Reading mutations at an antibody interface with a PIN domain nuclease

The starting design is an antibody Fv set against the PIN domain nuclease of a toxin-antitoxin system from Pseudomonadota. Every structure here is a prediction, and every verdict on binding comes from scoring those structures, with nothing measured.

Target sequence: MRLLLDTHCFLWLNGQPEKLGAVSLNACRNPENPLFLSLISLWEIQIKHQLGKLDLKVPWQQMLNVQQAQNDLRILPVSLTHIVQLGQLPMHHGDPFDRMLIAQAQFEGMALVTADAAMGPYDVEVIW

Starting design: VH: EVQLVESGGGVVQPGRSLRLSCAASGFTFSNYYMHWVRQAPGKGPEWVAVIFGNVPILHSADSVKGRFTISRDNSFNTLYLQMNSLGPEDTAVYYCARPKVPPGKSGSPNNLEFWGQGTLVTVSS VL: QSVLTQPPSVSGAPGQRVTISCTGSSSNIGAGDYVHWYQQLPGRAPKLLIFDNKKRPSGVPDRFSGSKSGTSASLAITGLQTEDEAYYYCQSRDFELDVLVFGGGTKVTVL

Modelled complex:
């Protein structure tokens, strides 16, 4: 099963893995489940860090390198097809970063790793 | 029963245009990404274009960019391919194709489970 | 001109095992994308044989199996039968090109 991390789950995996819970953590560490992080999540992290709204104990580039080595984490780029899929997405909530992740997961056939109940109305598989 | 039936192929001279149609039945047409794929004689398939909804969502193969336009009419369950400035390299059987699943929980929509019988386009002088 | 590379042909006697390789790159198979396989009988459209690396659609015999590792994938046919004589194509999605990409095809000949 291909897994797409939400932004908080990526940060927790690096620093606070106990916050993922046993199901999510076991899924992320299973080599049968290719693990992905969207460029959208890295963009969100960069913005929040520059605004002083996210304190990073190490640079996010180092967090990425660690997860690539430990869990074979792969970066999911943003494509035209993801943007078109976003246009088909129902308006259940307004967070543009979450909506792009949902659209990417739908198009790619990935499961979202997220604790956010706001994902429930969407036609996307959620691991938690 | 899912059915896809292509039409509009034929023999044309270089530089001319041709419009292909694909009649779809047996499924909710508007829910699916639809594709055109072509196969030149003795070659493997070549993906041409994809559409979802009424907006073209893709890059075409470099060989068809700016010349071919995919479109659909969901009211008539019909997919189209407008082919302009045809050359001999465009000679192929043209297939319309549908993924196994729509985008969502059911898995990846990036395979092609259903294919029509194809329509032959021959570009010769 | 295929993005995915396949051998042009393989052959085997009835009852034998044959394998067909499919080699991609870091932008398609190596990026963690699925590999799909198609069988094409002469004069027919391609037919989906394996999807999502190893899953079989209804009606496909279990002697067909798929696998994937790194930038490559493989289709195996065990218990080779005369009706398996066909062309076989692999397919993936390329994240950089943002398109579906196919192999050039492998003819399986049953001796």
């Amino acid at each position: 099963m291909r897994l797409l991390l939400d932004t908080h789950c990526f940060l927790w995996l690096n620093g606070q893995p106990e916050k993922l819970g046993a199901v999510s953590l076991n899924a992320c560490r299973n080599p049968e489940n290719p693990l992905f992080l969207s460029l959208i999540s890295l963009w969100e992290i960069q913005i929040k860090h520059q605004l002083g709204k996210l304190d990073l104990k190490v640079p996010w580039q180092q967090m990425l390198n660690v997860q690539q080595a430990q869990n074979d984490l792969r970066i999911l780029p943003v494509s035209l097809t993801h943007i078109v899929q976003l246009g088909q997405l129902p308006m259940h909530h307004g967070d543009p970063f979450d909506r792009m992740l949902i659209a990417q997961a739908q198009f790619e056939g990935m499961a979202l790793v997220t604790a956010d109940a706001a994902m429930g109305p969407y036609d996307v598989e959620v691991i938690w | 029963e899912v059915q896809l039936v292509e039409s509009g192929g034929g023999v044309v001279q270089p530089g001319r245009s041709l419009r292909l149609s694909c009649a779809a039945s047996g499924f909710t047409f508007s829910n699916y990404y639809m594709h055109w794929v072509r196969q030149a004689p003795g070659k493997g398939p070549e993906w041409v274009a994809v559409i979802f909804g009424n907006v073209p969502i893709l890059h075409s193969a470099d060989s068809v960019k700016g010349r071919f336009t995919i479109s659909r009419d969901n009211s008539f369950n019909t997919l189209y391919l407008q082919m302009n400035s045809l050359g001999p390299e465009d000679t192929a059987v043209y297939y319309c194709a549908r993924p196994k699943v729509p985008p969502g929980k059911s898995g990846s929509p990036n395979n092609l489970e259903f294919w029509g019988q194809g329509t032959l386009v021959t570009v010769s002088s | 001109q295929s993005v995915l590379t396949q051998p042009p042909s393989v052959s085997g006697a009835p009852g034998q095992r044959v394998t067909i390789s499919c080699t991609g790159s870091s932008s398609n198979i190596g990026a963690g994308d699925y590999v799909h396989w198609y069988q094409q009988l002469p004069g027919r459209a391609p037919k989906l044989l394996i999807f999502d690396n190893k899953k079989r659609p209804s009606g496909v015999p279990d002697r067909f199996s798929g696998s994937k590792s790194g930038t490559s994938a493989s289709l195996a046919i065990t218990g080779l039968q005369t009706e398996d004589e066909a062309y076989y194509y692999c397919q993936s999605r390329d994240f950089e090109l943002d398109v579906l990409v196919f192999g050039g095809g492998t003819k399986v000949t049953v001796l």

Antibody residues carry H: or L: for the heavy or light chain and are numbered sequentially along each chain. Target residues have no prefix.

The heavy chain lies against a helical face of the target. H:Tyr33 hydrogen bonds to Gln85 and packs against Phe107, H:Phe52 meets Gln88, and H:Ile57 meets Val84. CDR-H3 runs past Gln106 and Phe107 and reaches Asp123 and Val124 through H:Lys105. In the light chain, L:Asp33 pairs with Arg2, L:Arg93 pairs with Glu108, and L:Phe95 rests on Leu76. Each step mutates the reference, the best design so far, and is compared with it.

What does H:S106W+L:Y34H do in the first step? The variant scores far below the reference. H:Ser106 in CDR-H3 has no steady contact, while L:Tyr34 in CDR-L1 packs against Arg2. The pair adds a large ring at one site and shrinks a ring at the other. No reliable binding pose emerges, so the loss cannot be assigned to either mutation.

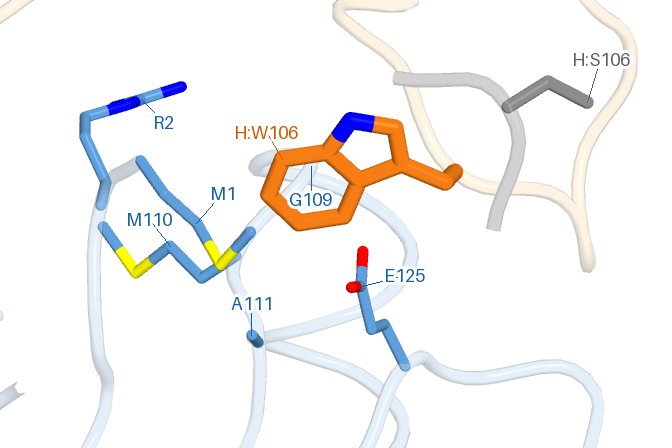
H:S106W near Met1, Arg2, Gly109, Met110 and Glu125 with the two designs superimposed, showing the old side chain in gray, the new one in orange and target residues in blue. Throughout, dashed lines are the polar contacts of just the one model drawn; some don't hold up in repeat predictions, and the text doesn't count them.

How does L:R93T fare? It is a much poorer predicted binder. From CDR-L3, L:Arg93 hydrogen bonds to Thr81, packs against Phe107 and forms a salt bridge with Glu108. Threonine is short and uncharged, and the model no longer places the antibody with confidence. Because this mutation stands alone, it suggests that arginine's reach, its charge or both matter here.

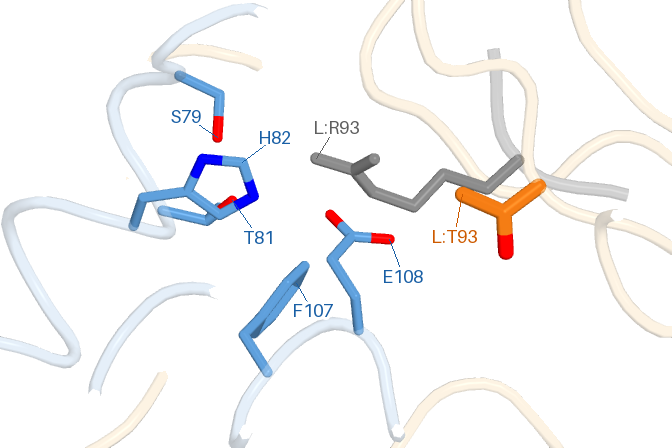
L:R93T with Ser79, Thr81, His82, Phe107 and Glu108.

What follows from H:S106W+L:G30D? This pair is expected to reduce affinity sharply. L:Gly30 in CDR-L1 only grazes Arg74, and an aspartate could in principle pair with that positive charge. The predicted pose is too uncertain to show such a pairing, or any partner for H:Trp106. The tryptophan has now appeared in two low-scoring variants, but never by itself.

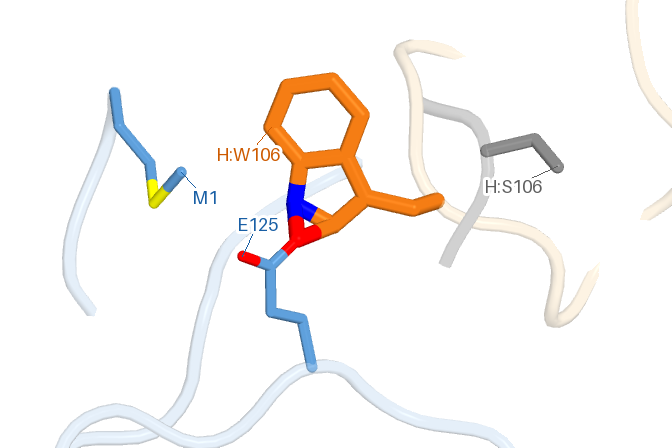
H:S106W with Met1 and Glu125.

And L:G30D on its own? It is inferior by the score, though less severely. L:Asp30 hydrogen bonds to Arg74 through its backbone and makes no salt bridge. L:Asp98 gains packing on Thr81, but three heavy-chain contacts disappear: H:Ile57 with Val84, H:Pro103 with Gln85, and H:Lys105 with Val124. The local gain seems to come at the price of a looser fit elsewhere.

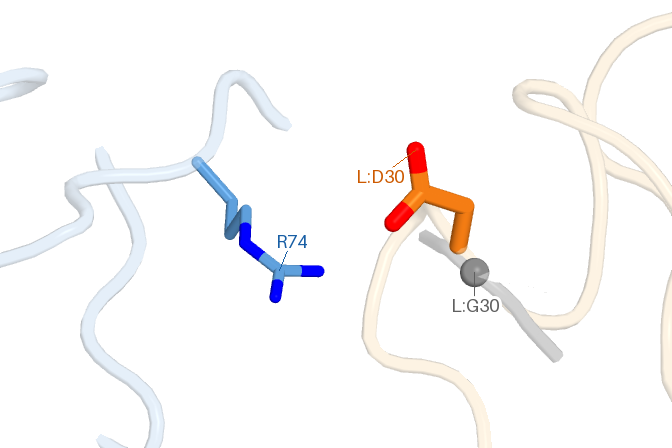
L:G30D with Arg74.

How does L:D98F compare? It scores below the reference. L:Asp98 in CDR-L3 hydrogen bonds to Thr81, a bond that the phenylalanine side chain cannot make. Losing that polar group or adding bulk could be responsible, but the variant has no dependable pose to distinguish the two.

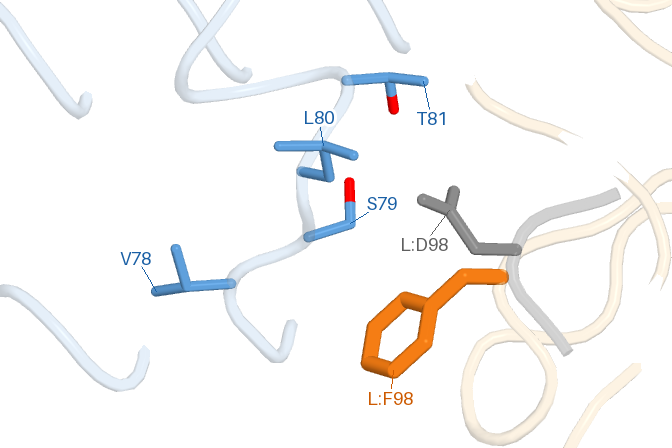
L:D98F with Val78, Ser79, Leu80 and Thr81.

What is the effect of H:P103L+L:G30L? The score is essentially unchanged, and the reference stays. H:Pro103 in CDR-H3 packs against Gln85 and Gln106, whereas the leucine packs against Gln106 and Asp123. L:Leu30 makes a backbone hydrogen bond to Arg74. The backbones of H:Gly104 and H:Ser106 gain bonds to Glu125, and H:Phe52 exchanges its packing on Gln88 for a backbone bond. H:Lys105 lets go of Asp123 and Val124. Gains and losses appear to cancel.

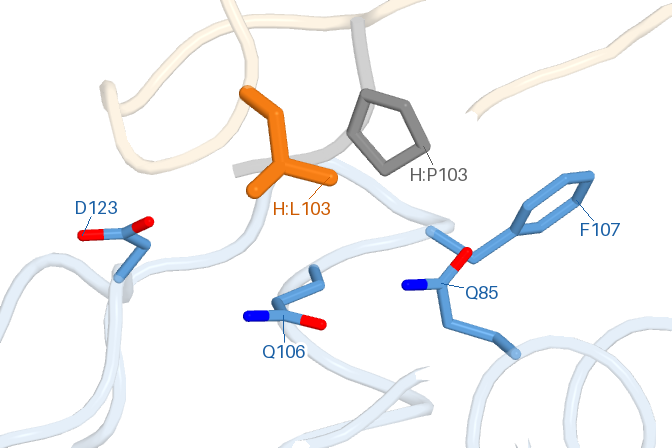
H:P103L with Gln85, Gln106, Phe107 and Asp123.

Where does L:Y34L+L:D98S land? It falls far below the reference in score. Leucine removes the aromatic ring that lies against Arg2, and serine shortens and neutralizes the side chain that bonds to Thr81. Two light-chain contacts are altered together and the pose becomes uncertain, leaving the share of each unknown.

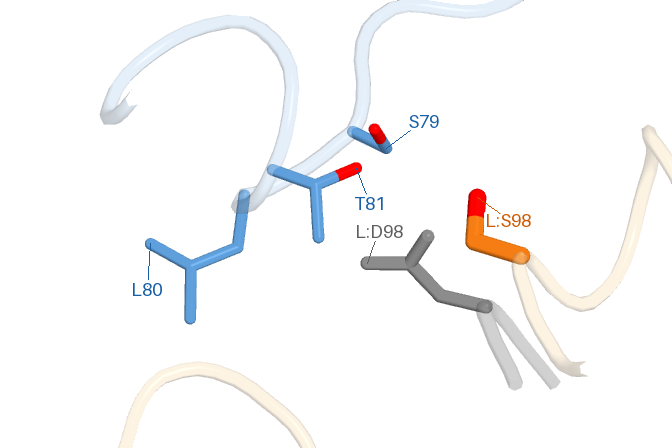
L:D98S with Ser79, Leu80 and Thr81.

What about H:Y33F+H:P109A? The result is a poorer predicted binder. In CDR-H1, phenylalanine keeps the ring of H:Tyr33 but lacks the hydroxyl for bonding to Gln85. In CDR-H3, alanine offers less surface than H:Pro109 for packing against Phe107. Either could weaken the hold on the helical face, but no trustworthy pose is available to confirm it.

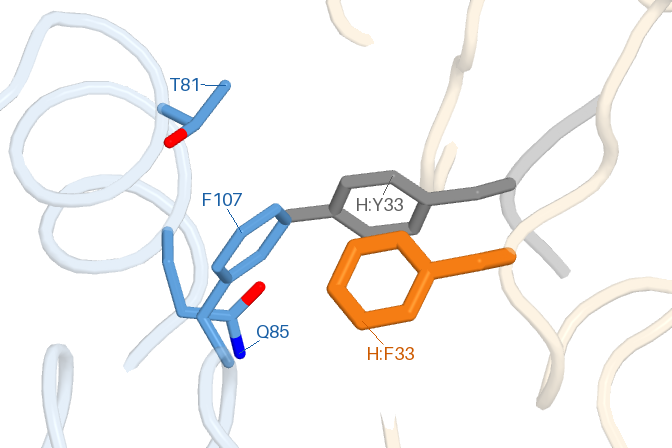
H:Y33F with Thr81, Gln85 and Phe107.

How does the design respond to H:K105D+L:G32D? Predicted affinity drops steeply. H:Lys105 packs against Asp123 and Val124, so the mutation puts a negative charge beside an acidic stretch of the target. L:Gly32 in CDR-L1 lightly touches Arg2, Phe36 and Arg74, where there may be little room for a side chain. Repulsion and crowding are both plausible, though the model finds no firm placement.

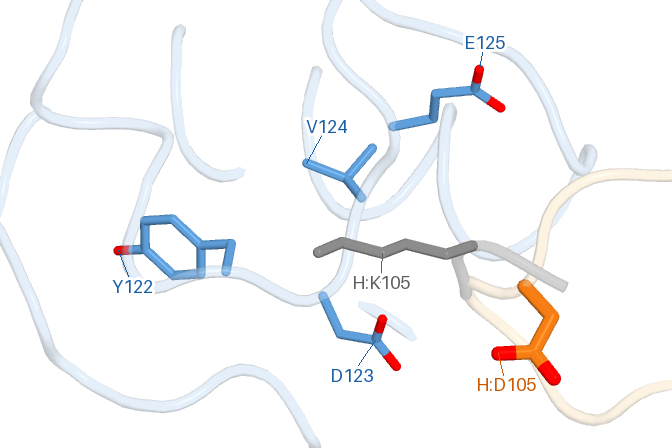
H:K105D with Tyr122, Asp123, Val124 and Glu125.

What happens with H:K105D+H:S108R? This variant is far inferior by the score. H:Ser108 in CDR-H3 brushes Arg2, Glu108 and Gly109, so an arginine there would face both a like and an opposite charge. Again the pose is unresolved. The charge reversal at H:105 is common to this step and the previous one, which makes it a suspect without isolating it.

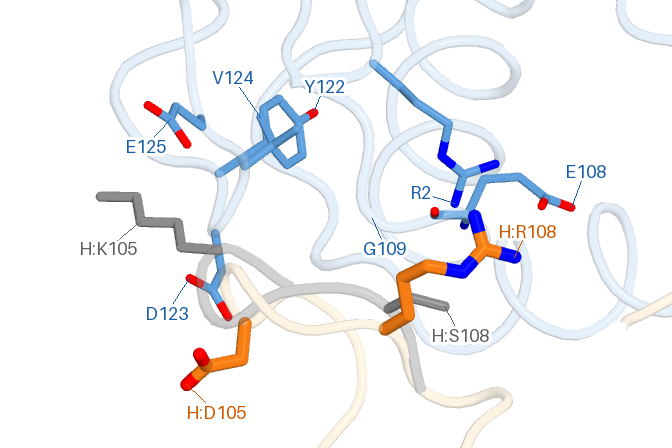
H:K105D+H:S108R with the two designs superimposed, near Arg2, Glu108, Gly109, Asp123, Val124 and Glu125.

What comes of H:S106W+H:P109K? It scores above the reference and replaces it, so both mutations carry forward. Where serine had no steady partner, H:Trp106 packs against Met1, Gly109, Met110, Asp123, Val124 and Glu125, and hydrogen bonds to the backbones of Ala105 and Met110. H:Lys109 keeps the packing on Phe107, adds a backbone-to-backbone bond with it, and bonds to the backbone of Gln106. H:Pro103 trades its packing on Gln85 for a backbone bond, while H:Lys105 loses its packing on Asp123 and Val124.

Tryptophan at H:106 scored poorly with other partners, so context matters. Replacing proline frees a backbone NH and may let the loop seat the large ring. That is an inference, since neither mutation is tested alone.

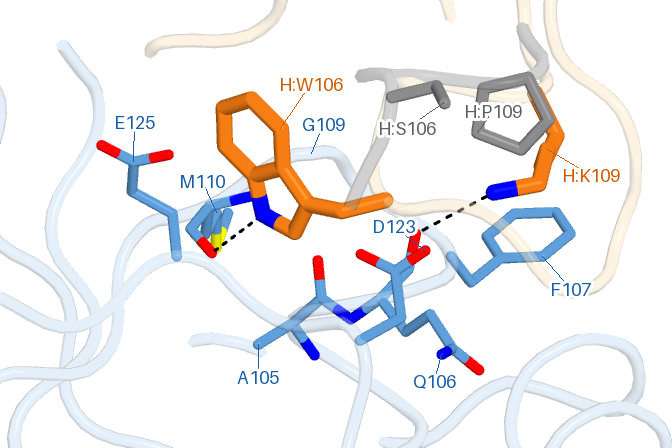
H:S106W+H:P109K with the two designs superimposed, near Ala105, Gln106, Phe107, Gly109, Met110, Asp123 and Glu125.

How does L:Y34H perform on this background? It scores about level with the reference and is not kept. Histidine preserves the packing on Arg2 and adds a hydrogen bond to it, and H:Lys105 gains a salt bridge with Asp123. These extra contacts bring no clear benefit. The smaller ring is tolerated here, although that does not settle its role in the first step, where CDR-H3 was different.

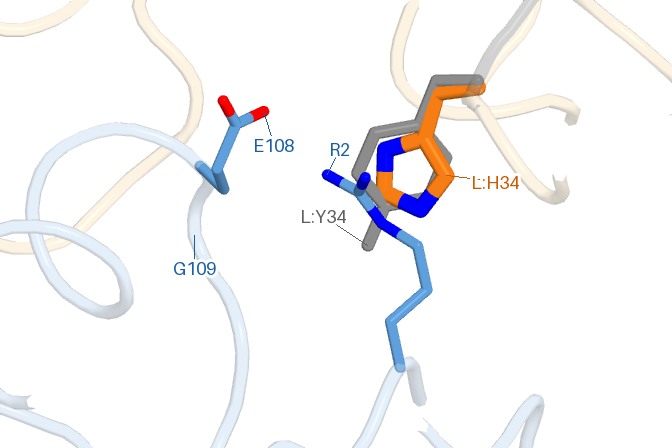
L:Y34H with Arg2, Glu108 and Gly109.

What does H:Y33W change? It is expected to enhance affinity, and it joins the reference. H:Tyr33 packs against Val84 and Phe107 and bonds to Gln85. Tryptophan gives up that bond in this model but extends the packing to Thr81. H:Val55 now packs against Leu80 and Val84, and L:Tyr34 bonds to the backbone of Gly109, while L:Gly30 loses a backbone bond to Arg74. The broader ring probably covers this largely nonpolar patch more fully.

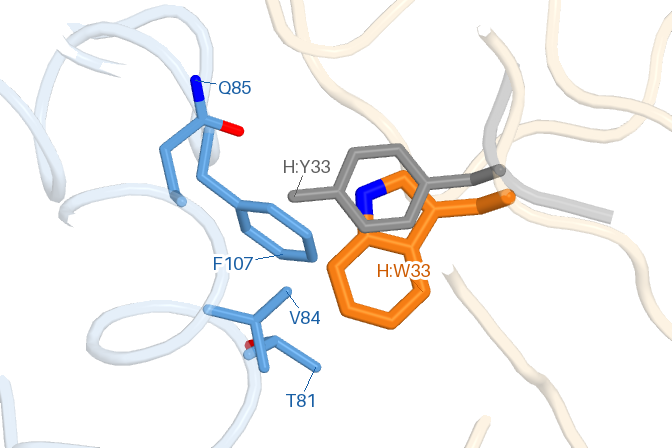
H:Y33W with Thr81, Val84, Gln85 and Phe107.

How does H:N110D+L:D98E measure up? It is a far poorer predicted binder, with no well-defined pose. In the current reference, H:Asn110 in CDR-H3 makes only slight contact with Phe107 and Glu108, and L:Asp98 just skims Ser79. Such faint contacts do not explain so large a loss. A new negative charge near Glu108 is one possible cause, but the longer glutamate at L:98 cannot be excluded.

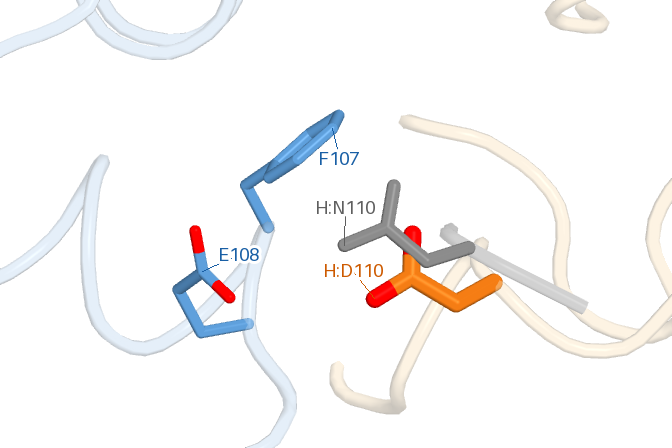
H:N110D with Phe107 and Glu108.

What is the outcome of H:P103A? The variant is superior by the score and becomes the reference. Alanine keeps the backbone hydrogen bond that proline makes to Gln85, and the changes appear around it. H:Trp33 now packs against Gln85 and bonds to it, and H:Gly104 gains a backbone bond to Gln106, while H:Val55 loses Leu80. A small residue without proline's ring may let its neighbors settle more closely. Leucine here gave no net gain, but it came with another mutation on an earlier background.

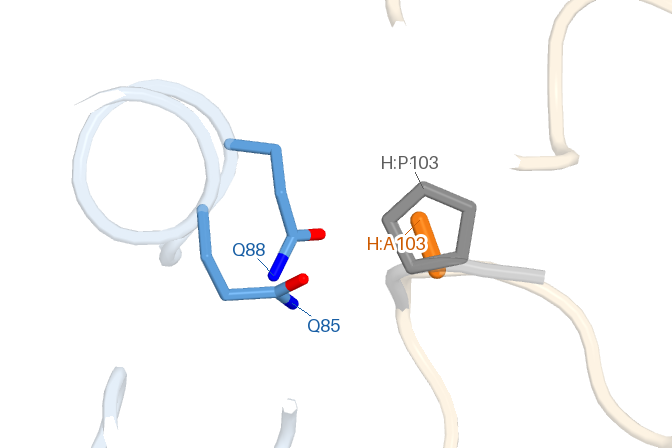
H:P103A with Gln85 and Gln88.

What does L:Y34W+L:D98H yield? It scores below the reference and is set aside. L:Trp34 still packs against Arg2, but it replaces tyrosine's hydrogen bond to the Gly109 backbone with packing alone. L:His98 packs against Pro77, where aspartate only skimmed Ser79, and L:Gly32 loses a backbone bond to Arg2. The added packing may not repay the lost bonds, though the two mutations cannot be judged separately.

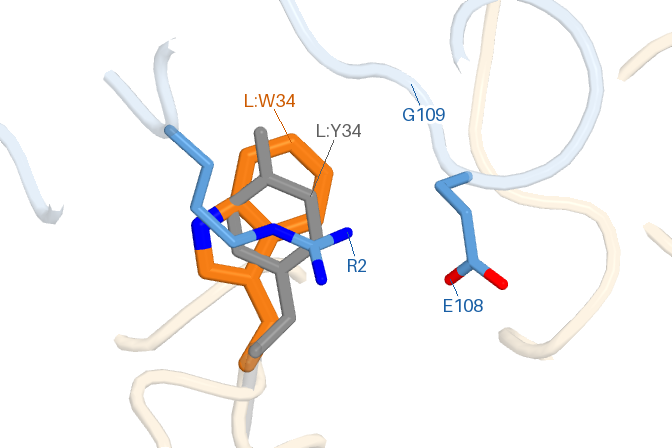
L:Y34W with Arg2, Glu108 and Gly109.

The best design overall is H:Y33W+H:P103A+H:S106W+H:P109K, with the light chain unchanged. It scores far above the starting design, and its interface is predicted with confidence.

Final design: VH: EVQLVESGGGVVQPGRSLRLSCAASGFTFSNYWMHWVRQAPGKGPEWVAVIFGNVPILHSADSVKGRFTISRDNSFNTLYLQMNSLGPEDTAVYYCARPKVPAGKWGSKNNLEFWGQGTLVTVSS VL: QSVLTQPPSVSGAPGQRVTISCTGSSSNIGAGDYVHWYQQLPGRAPKLLIFDNKKRPSGVPDRFSGSKSGTSASLAITGLQTEDEAYYYCQSRDFELDVLVFGGGTKVTVL

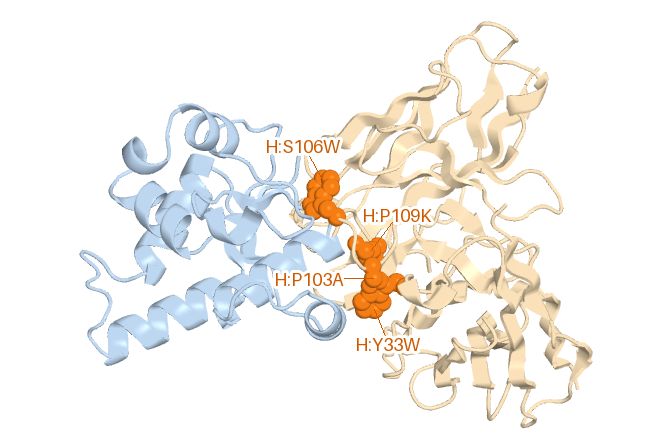
The whole final complex, with the target in pale blue, the antibody in pale orange and the side chains that differ from the start as orange spheres.

For this target, the predictions favor two large aromatic anchors. Tryptophan at H:33 covers Thr81, Val84, Gln85 and Phe107, and tryptophan at H:106 lies among Met1, Gly109, Met110, Val124 and Glu125. The latter is favored only alongside lysine at H:109, which engages Gln106 and Phe107. Small alanine at H:103 suits a loop that bonds to Gln85 and Gln106 through its backbone, while H:Phe52 and H:Ile57 supply nonpolar packing along the helix from Leu80 to Gln88.

In the light chain, the predictions favor keeping the long, positive L:Arg93 opposite Glu108 and tyrosine at L:34 against Arg2, with histidine tolerated there. L:Asp33, paired with Arg2, and L:Phe95, on Leu76 and Pro77, also carry the modelled interface, though neither is varied. The scores argue against threonine at L:93, aspartate at L:30 and phenylalanine at L:98, and no variant that replaces L:Asp98 matches its reference. Less certainly, because those mutations come only in pairs, they argue against new negative charges at H:105 and H:110, near the target's own acidic residues.